Mutating a nanobody against a Metallosphaera PilT domain protein

The starting design is a 121-residue nanobody whose position on its target, a PilT domain protein from Metallosphaera, cannot be assigned with confidence. All structures and effects on binding here are computed predictions, not measurements.

Target: MRVLLDTSFVLPVLGVEVKGTESSLERLSSHEVFFSEISMLEALWVLKKMSKSGTRVDMKRVKEGLLSLSGFKRVKTPLRVFYLARLNQDRHRDMIDLTLYFTALSLNMKFLTLDKELERIDDKGVIIHDLPP

Starting nanobody: QVQLVESGGRLVQTGGSLRLSCAASGDTFGGLYAGWFRQAPGKEREFVAAIRWTTGSTYYADSVAGRFTISRDNAKNTVALQMNSLKPEDTAIYYCAADLGDPRSGDADYWGQGTQVTVSS

Here is the predicted structure of the unmutated complex.
Amino acid sequence: MRVLLDTSFVLPVLGVEVKGTESSLERLSSHEVFFSEISMLEALWVLKKMSKSGTRVDMKRVKEGLLSLSGFKRVKTPLRVFYLARLNQDRHRDMIDLTLYFTALSLNMKFLTLDKELERIDDKGVIIHDLPP
Amino acid sequence: QVQLVESGGRLVQTGGSLRLSCAASGDTFGGLYAGWFRQAPGKEREFVAAIRWTTGSTYYADSVAGRFTISRDNAKNTVALQMNSLKPEDTAIYYCAADLGDPRSGDADYWGQGTQVTVSS
């Protein structure tokens, strides 16, 4: 299966645990996995927030996670996706969700996310919440 | 260790307002969302509101939309819930979660003891 990761599934690869991702993480190697630099930037914001709250961020684990991500494919978001994301903001307010969703749709991928709110805009059925065995 | 401390709950009259706050200490949360959940006696815990830390996008249960406002302070790593036009059915223990992977599920590893909100007739 060709699958684009939402940021919640990128974070555990970088060593930041996210509840509900565990079974899918075990199955990533069985699929053609893609990620976006948009999610990488968002993950940096999460790491920054953790550091400000006093959490020791294990940068060795983050470096190992970046090496693991190099085994996945980075997507290049088509420029028209940014237009589509803006055009659909009345249906869903989060621009990162919209951009990633339309990236997956435009590149004929499934979109792996925990966010069930996006189902309201998913006319083509590309959203999945877990990877099959 | 993460400790989450909810505060601000008290007894108020119908139509009143409250502001809840949530602070985290220790090794804290890495999820994309923070949120508020509530549990009335004899009922299941239910979703109230969530905010995506990075974008500030907000999500509300239908029962509180337009009355409650969730906000965040990324510098202090805190979240707050402003509750206006309170009704007796808002009476519950309110819990915050700060490590959610999605806005509504309530699948968090860290919960505090909660803060009691009681809305009198």

Numbering is sequential along each chain and follows no antibody scheme. Each variant is built on and compared with the baseline, the best design so far.

We begin with W53E in CDR2, where the tryptophan has no known partner. Under this mutation, predicted affinity moves downward. The placement stays uncertain, so no contact explains the loss.

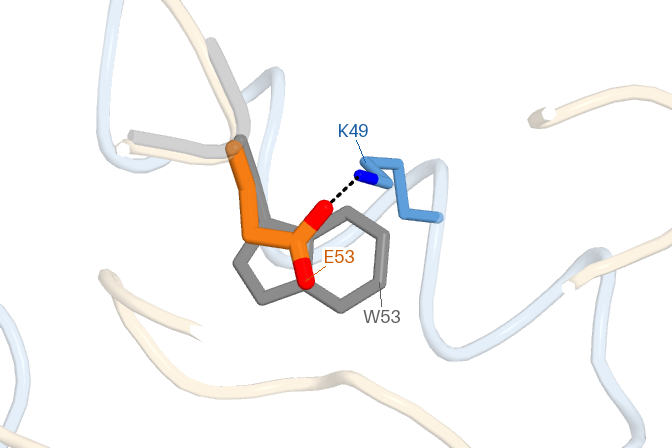
W53E near target Lys49, with the old side chain gray, the new one orange and the target's residues blue. Dashes in these pictures mark polar contacts in a single prediction; the discussion ignores those that don't recur across predictions.

T55L and D102S replace a CDR2 threonine and a CDR3 aspartate, neither with defined contacts. The pair seems unfavorable to predicted binding. The nanobody again fails to settle, and the two effects cannot be separated.

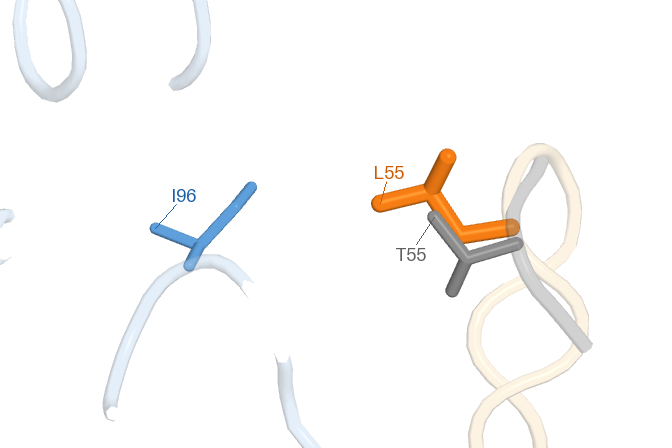
T55L near target Ile96, with the old binder laid onto the new pose.

T28L and R52Y alter CDR1 and CDR2, also at residues with unknown partners. The computed verdict is detrimental, and there is no reliable structure to say why.

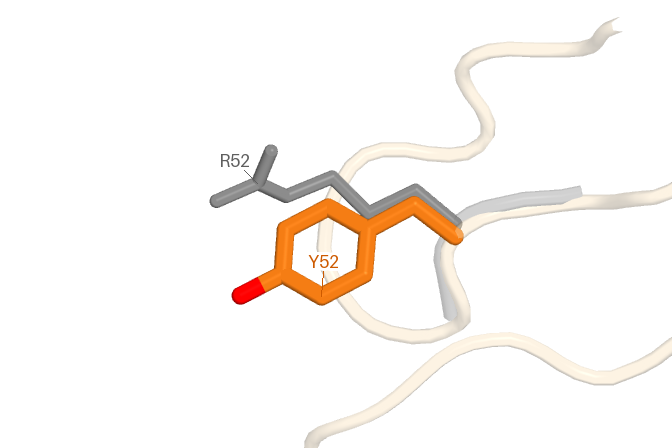
R52Y, with the old binder laid onto the new pose and no target residue close enough to draw.

G26I puts a branched side chain on a CDR1 glycine with no assigned contacts. It shifts predicted binding unfavorably. Lost backbone freedom could be the cause, but the docking remains unresolved.

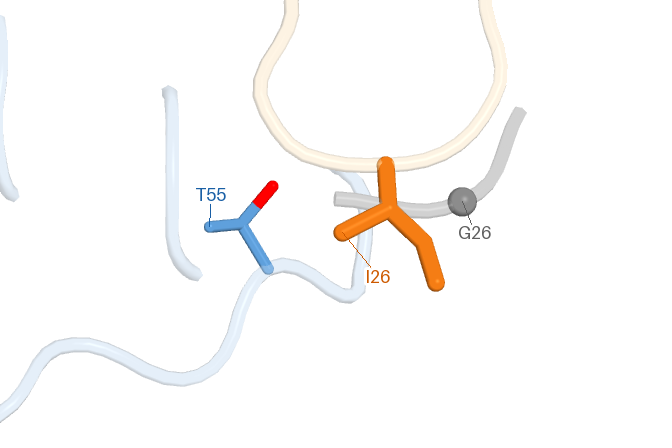
G26I near target Thr55.

Y59R in CDR2 and G106T in CDR3 go into the same unplaced starting design. In predicted binding, this variant is improved, and it becomes the baseline. A defined pose emerges, with binder Arg59 forming salt bridges to target Asp97, Asp115 and Glu117, while binder Thr106 makes no lasting contact. A positive charge among these acids is the likelier explanation, though neither mutation is tested alone.

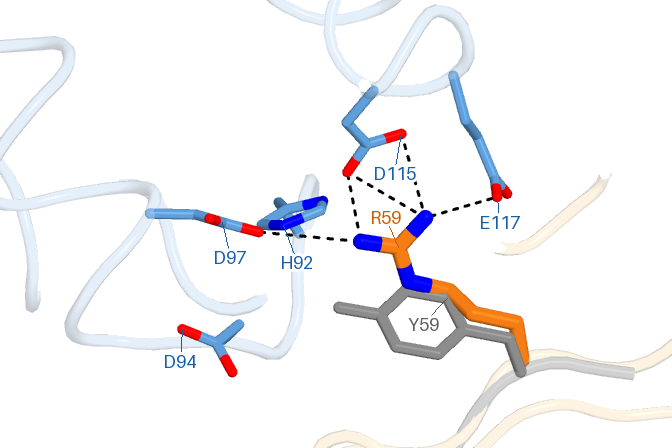
Y59R among target His92, Asp94, Asp97, Asp115 and Glu117.

R52K shortens an arginine that now bridges to target Glu42, Asp94 and Asp97 and lies against Asp94 and Ile96. The predicted advantage goes to the baseline by a wide margin, and the defined pose is lost. Since lysine keeps the charge, arginine's reach and flat guanidinium group probably matter.

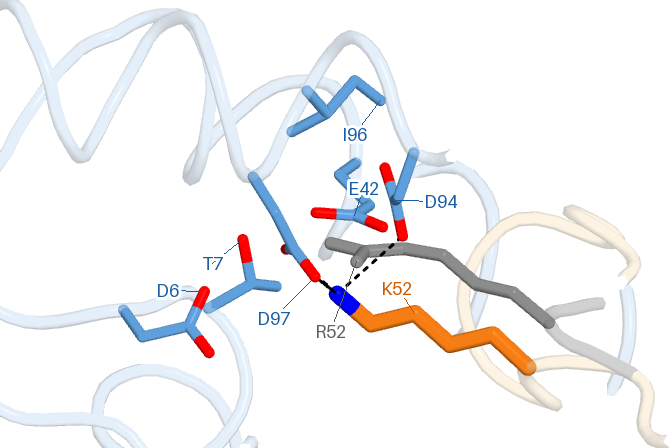
R52K with target Glu42, Asp94, Ile96 and Asp97.

L32H with R52K changes that arginine again, along with a CDR1 leucine resting on target Thr7, Leu11 and Glu42. Predicted affinity moves sharply downward, and the placement becomes uncertain. R52K alone does as much, so this says little about histidine.

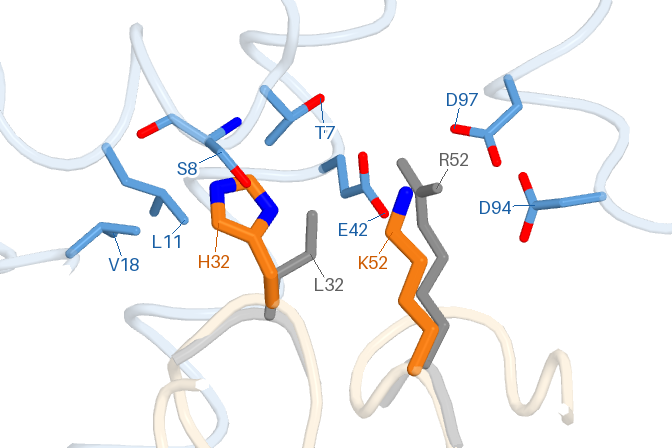
R52K and L32H laid onto the earlier pose, near target Thr7, Leu11, Glu42, Asp94 and Asp97.

R52G and G101L remove the same bridging side chain and enlarge a CDR3 glycine that grazes target Ser8, Val18, Lys19 and Leu114. Together they seem strongly unfavorable to predicted binding. No dependable pose remains, plausibly because the arginine's salt bridges are gone, though the leucine may contribute.

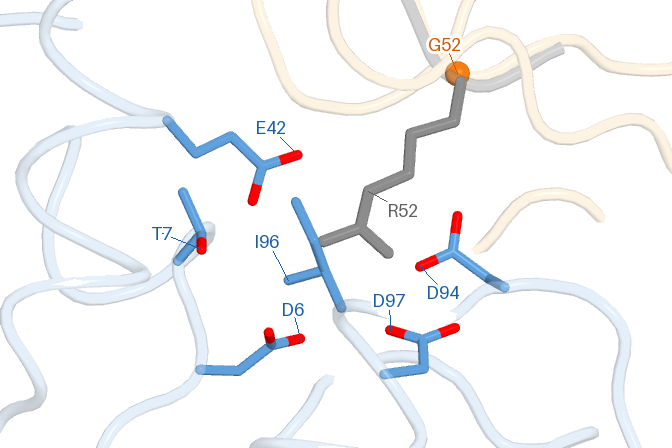
R52G laid onto the earlier pose, near target Glu42, Asp94, Ile96 and Asp97.

T28V and L32H both fall in CDR1. The leucine rests on the target's Thr7 patch, while the threonine touches target Met50 and Ser53, with a hydrogen bond to Ser53 and a backbone hydrogen bond to target Thr55. The computed verdict is severely detrimental, and the docking is unresolved. Losing the threonine hydroxyl may matter, but either mutation could be responsible.

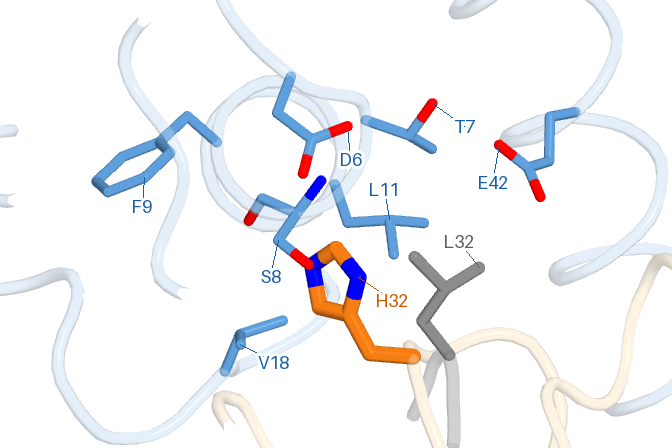
L32H laid onto the earlier pose, near target Thr7, Ser8, Leu11 and Glu42.

R59W and D99F replace the arginine bridging target Asp97, Asp115 and Glu117 and a CDR3 aspartate that brushes target Lys19. They leave predicted binding about where it was and are not kept. The pose shifts, with binder Trp59 lying against target Asp94 and hydrogen bonding to Glu117, while the phenylalanine finds no steady partner. New packing against target Val46, Lys52 and Arg93 may offset the lost salt bridges, including that from binder Asp107 to target Lys19.

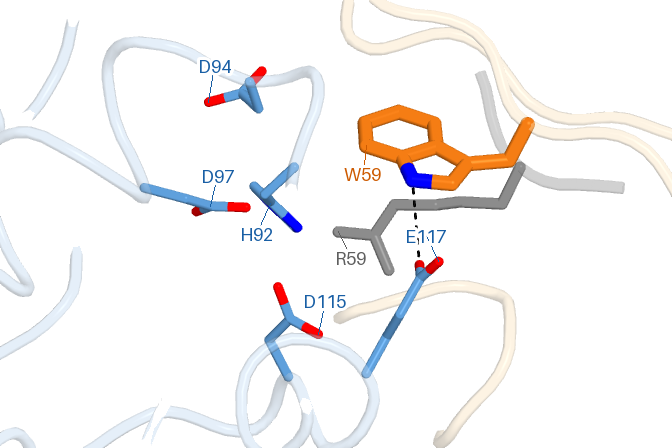
R59W among target His92, Asp94, Asp97, Asp115 and Glu117.

A108E changes a CDR3 alanine in glancing contact with target Lys19. The predicted advantage lies heavily with the baseline, and the variant has no clear placement. An acid beside a lysine looks attractive, and the contacts do not explain the loss. There may simply be too little room.

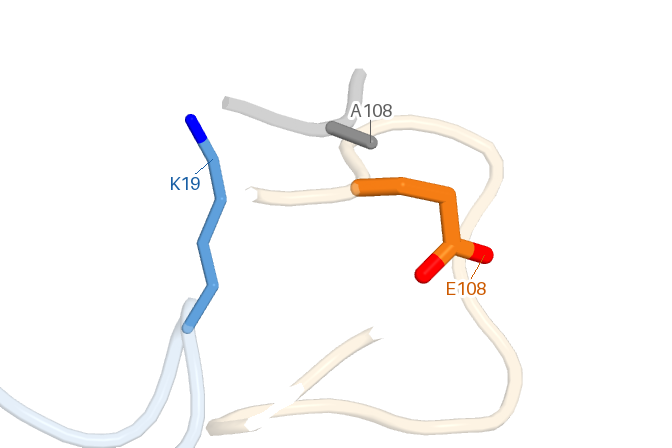
A108E laid onto the earlier pose, beside target Lys19.

L32H and D99T replace the leucine on target Thr7, Leu11 and Glu42 and the aspartate skimming target Lys19. Predicted affinity moves sharply upward, and both mutations enter the baseline. Binder His32 sits against target Thr7, Glu42 and Val46 and hydrogen bonds to Glu42, while binder Thr99 has no persistent target contact. Binder Arg59 trades its salt bridge with target Glu117 for one with Asp94, and binder Asp102 no longer crowds the like charge of target Asp115. Histidine plausibly suits this partly polar patch, but both earlier variants carrying it lose, so the credit belongs to the pair.

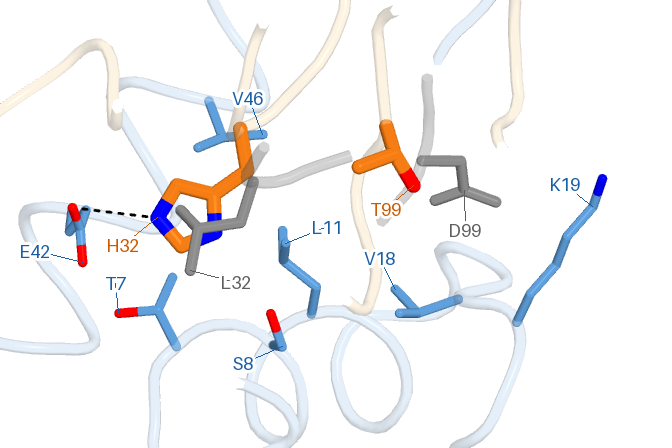
L32H and D99T with target Thr7, Leu11, Lys19, Glu42 and Val46.

T28D changes a threonine that now leans on target Lys52 and Ser53. It seems favorable to predicted binding and is carried forward. The aspartate keeps that packing and adds a salt bridge to target Lys49 and a backbone-to-backbone hydrogen bond with target Lys52, although binder Phe29 loses its backbone hydrogen bond to Lys49. A negative charge probably complements this lysine-bearing helix.

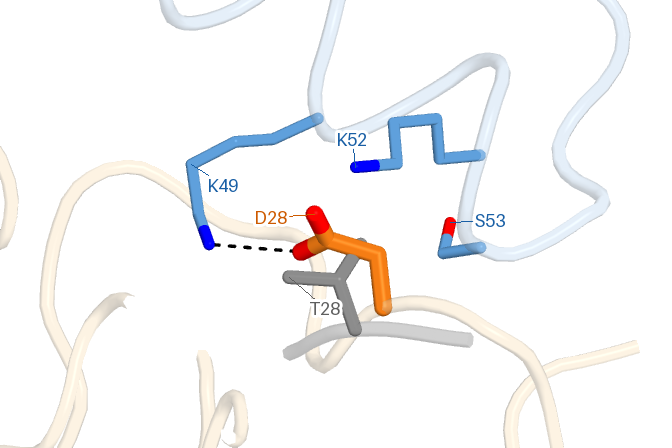
T28D beside target Lys49, Lys52 and Ser53.

T54I and L100E alter CDR2 and CDR3. The threonine hydrogen bonds to target Glu42 and touches Trp45, while the leucine lies on target Val18 and Met50, with a backbone hydrogen bond to Ser8. The computed verdict is strongly detrimental, and the pose is no longer defined. Removing a hydroxyl from an acid and putting charge on a hydrophobic patch could each be costly.

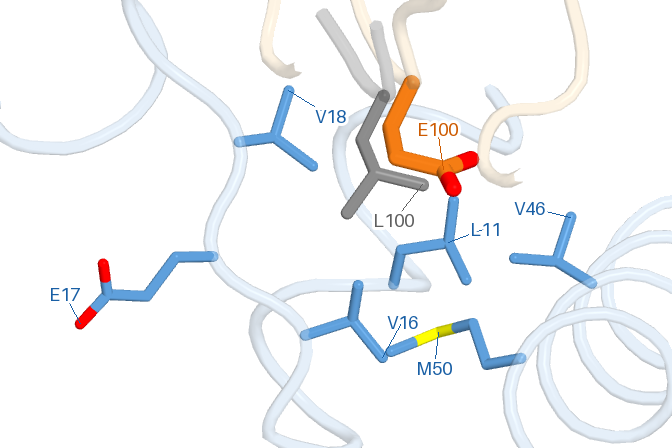
L100E among target Leu11, Val16, Val18, Val46 and Met50.

R52K and W53E change the arginine among the target's acids and the neighboring tryptophan, which rests on target Lys49. Predicted binding stays about where it was, and the baseline stands. Binder Lys52 keeps the salt bridges but loses the packing against target Ile96, while binder Glu53 gains a salt bridge to target Lys49. Binder Asp62 also pairs with target Arg120, so gains and losses may cancel.

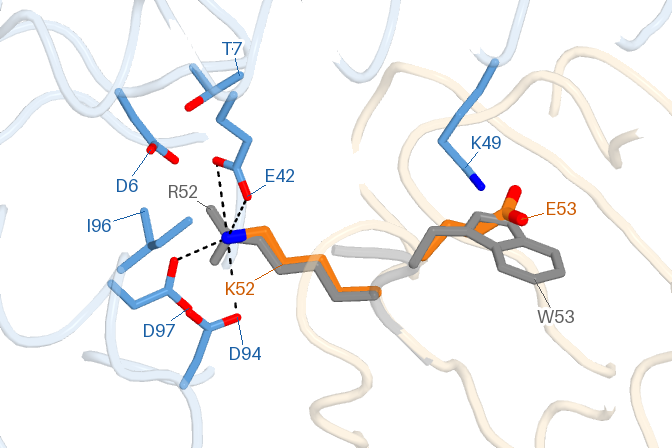
R52K and W53E with target Glu42, Lys49, Asp94, Ile96 and Asp97.

R52K alone revisits the arginine held by target Glu42, Asp94, Ile96 and Asp97. In predicted binding, this variant is impaired, and it is dropped. The salt bridges survive, but packing against target Asp94 and Ile96 goes, as does that of binder Val2 on target Ser53 and binder His32 on target Glu42. Arginine again appears to supply shape as well as charge. The comparison also suggests that W53E compensates for the lysine, despite hurting the starting design.

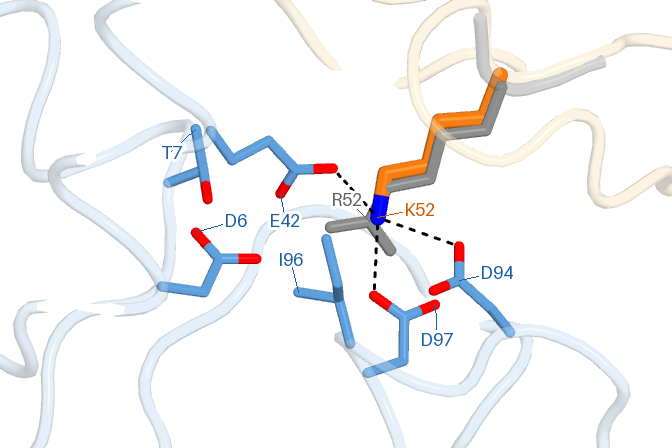
R52K beside target Glu42, Asp94, Ile96 and Asp97.

The best design carries T28D, L32H, Y59R, D99T and G106T. It is predicted to bind far better than the start, with moderate confidence in the modelled interface.

Final nanobody: QVQLVESGGRLVQTGGSLRLSCAASGDDFGGHYAGWFRQAPGKEREFVAAIRWTTGSTRYADSVAGRFTISRDNAKNTVALQMNSLKPEDTAIYYCAATLGDPRSTDADYWGQGTQVTVSS

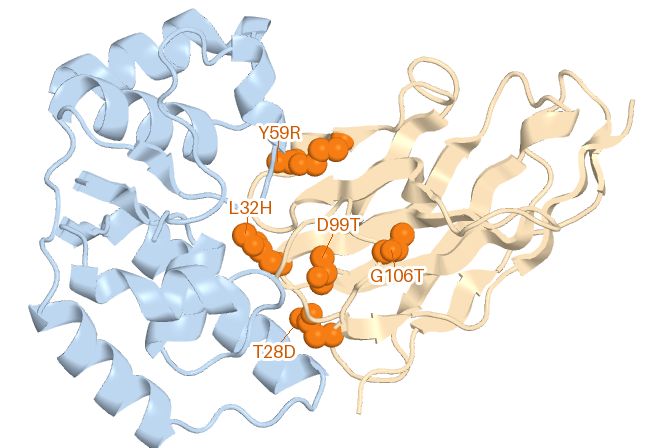
The final complex, with the target pale blue, the binder pale orange and side chains that differ from the start as orange spheres.

The predictions favor a binder that answers the target's acidic patch with positive charge and close packing. Binder position 52 prefers arginine, facing target Glu42, Asp94, Ile96 and Asp97. Binder Arg59 pairs with target Asp94, Asp97 and Asp115, although tryptophan is tolerated there alongside D99F. Around them, the hydroxyl-bearing binder residues Tyr33, Thr54, Thr55 and Ser57 hydrogen bond to the same group of acids.

The target's lysines call for the opposite charge, with binder Asp28 at target Lys49 and binder Asp107 and Asp109 at target Lys19. The favored design also has histidine at binder position 32 against target Thr7, Glu42 and Val46, accompanied by threonine at 99, and keeps the hydrophobic binder Leu100 on target Val18 and Met50. In the binder, the predictions argue against shortening Arg52, putting glutamate at 108, or making 54 hydrophobic while charging 100. They also favor judging each mutation in context, since the same one can appear in both losing and winning combinations.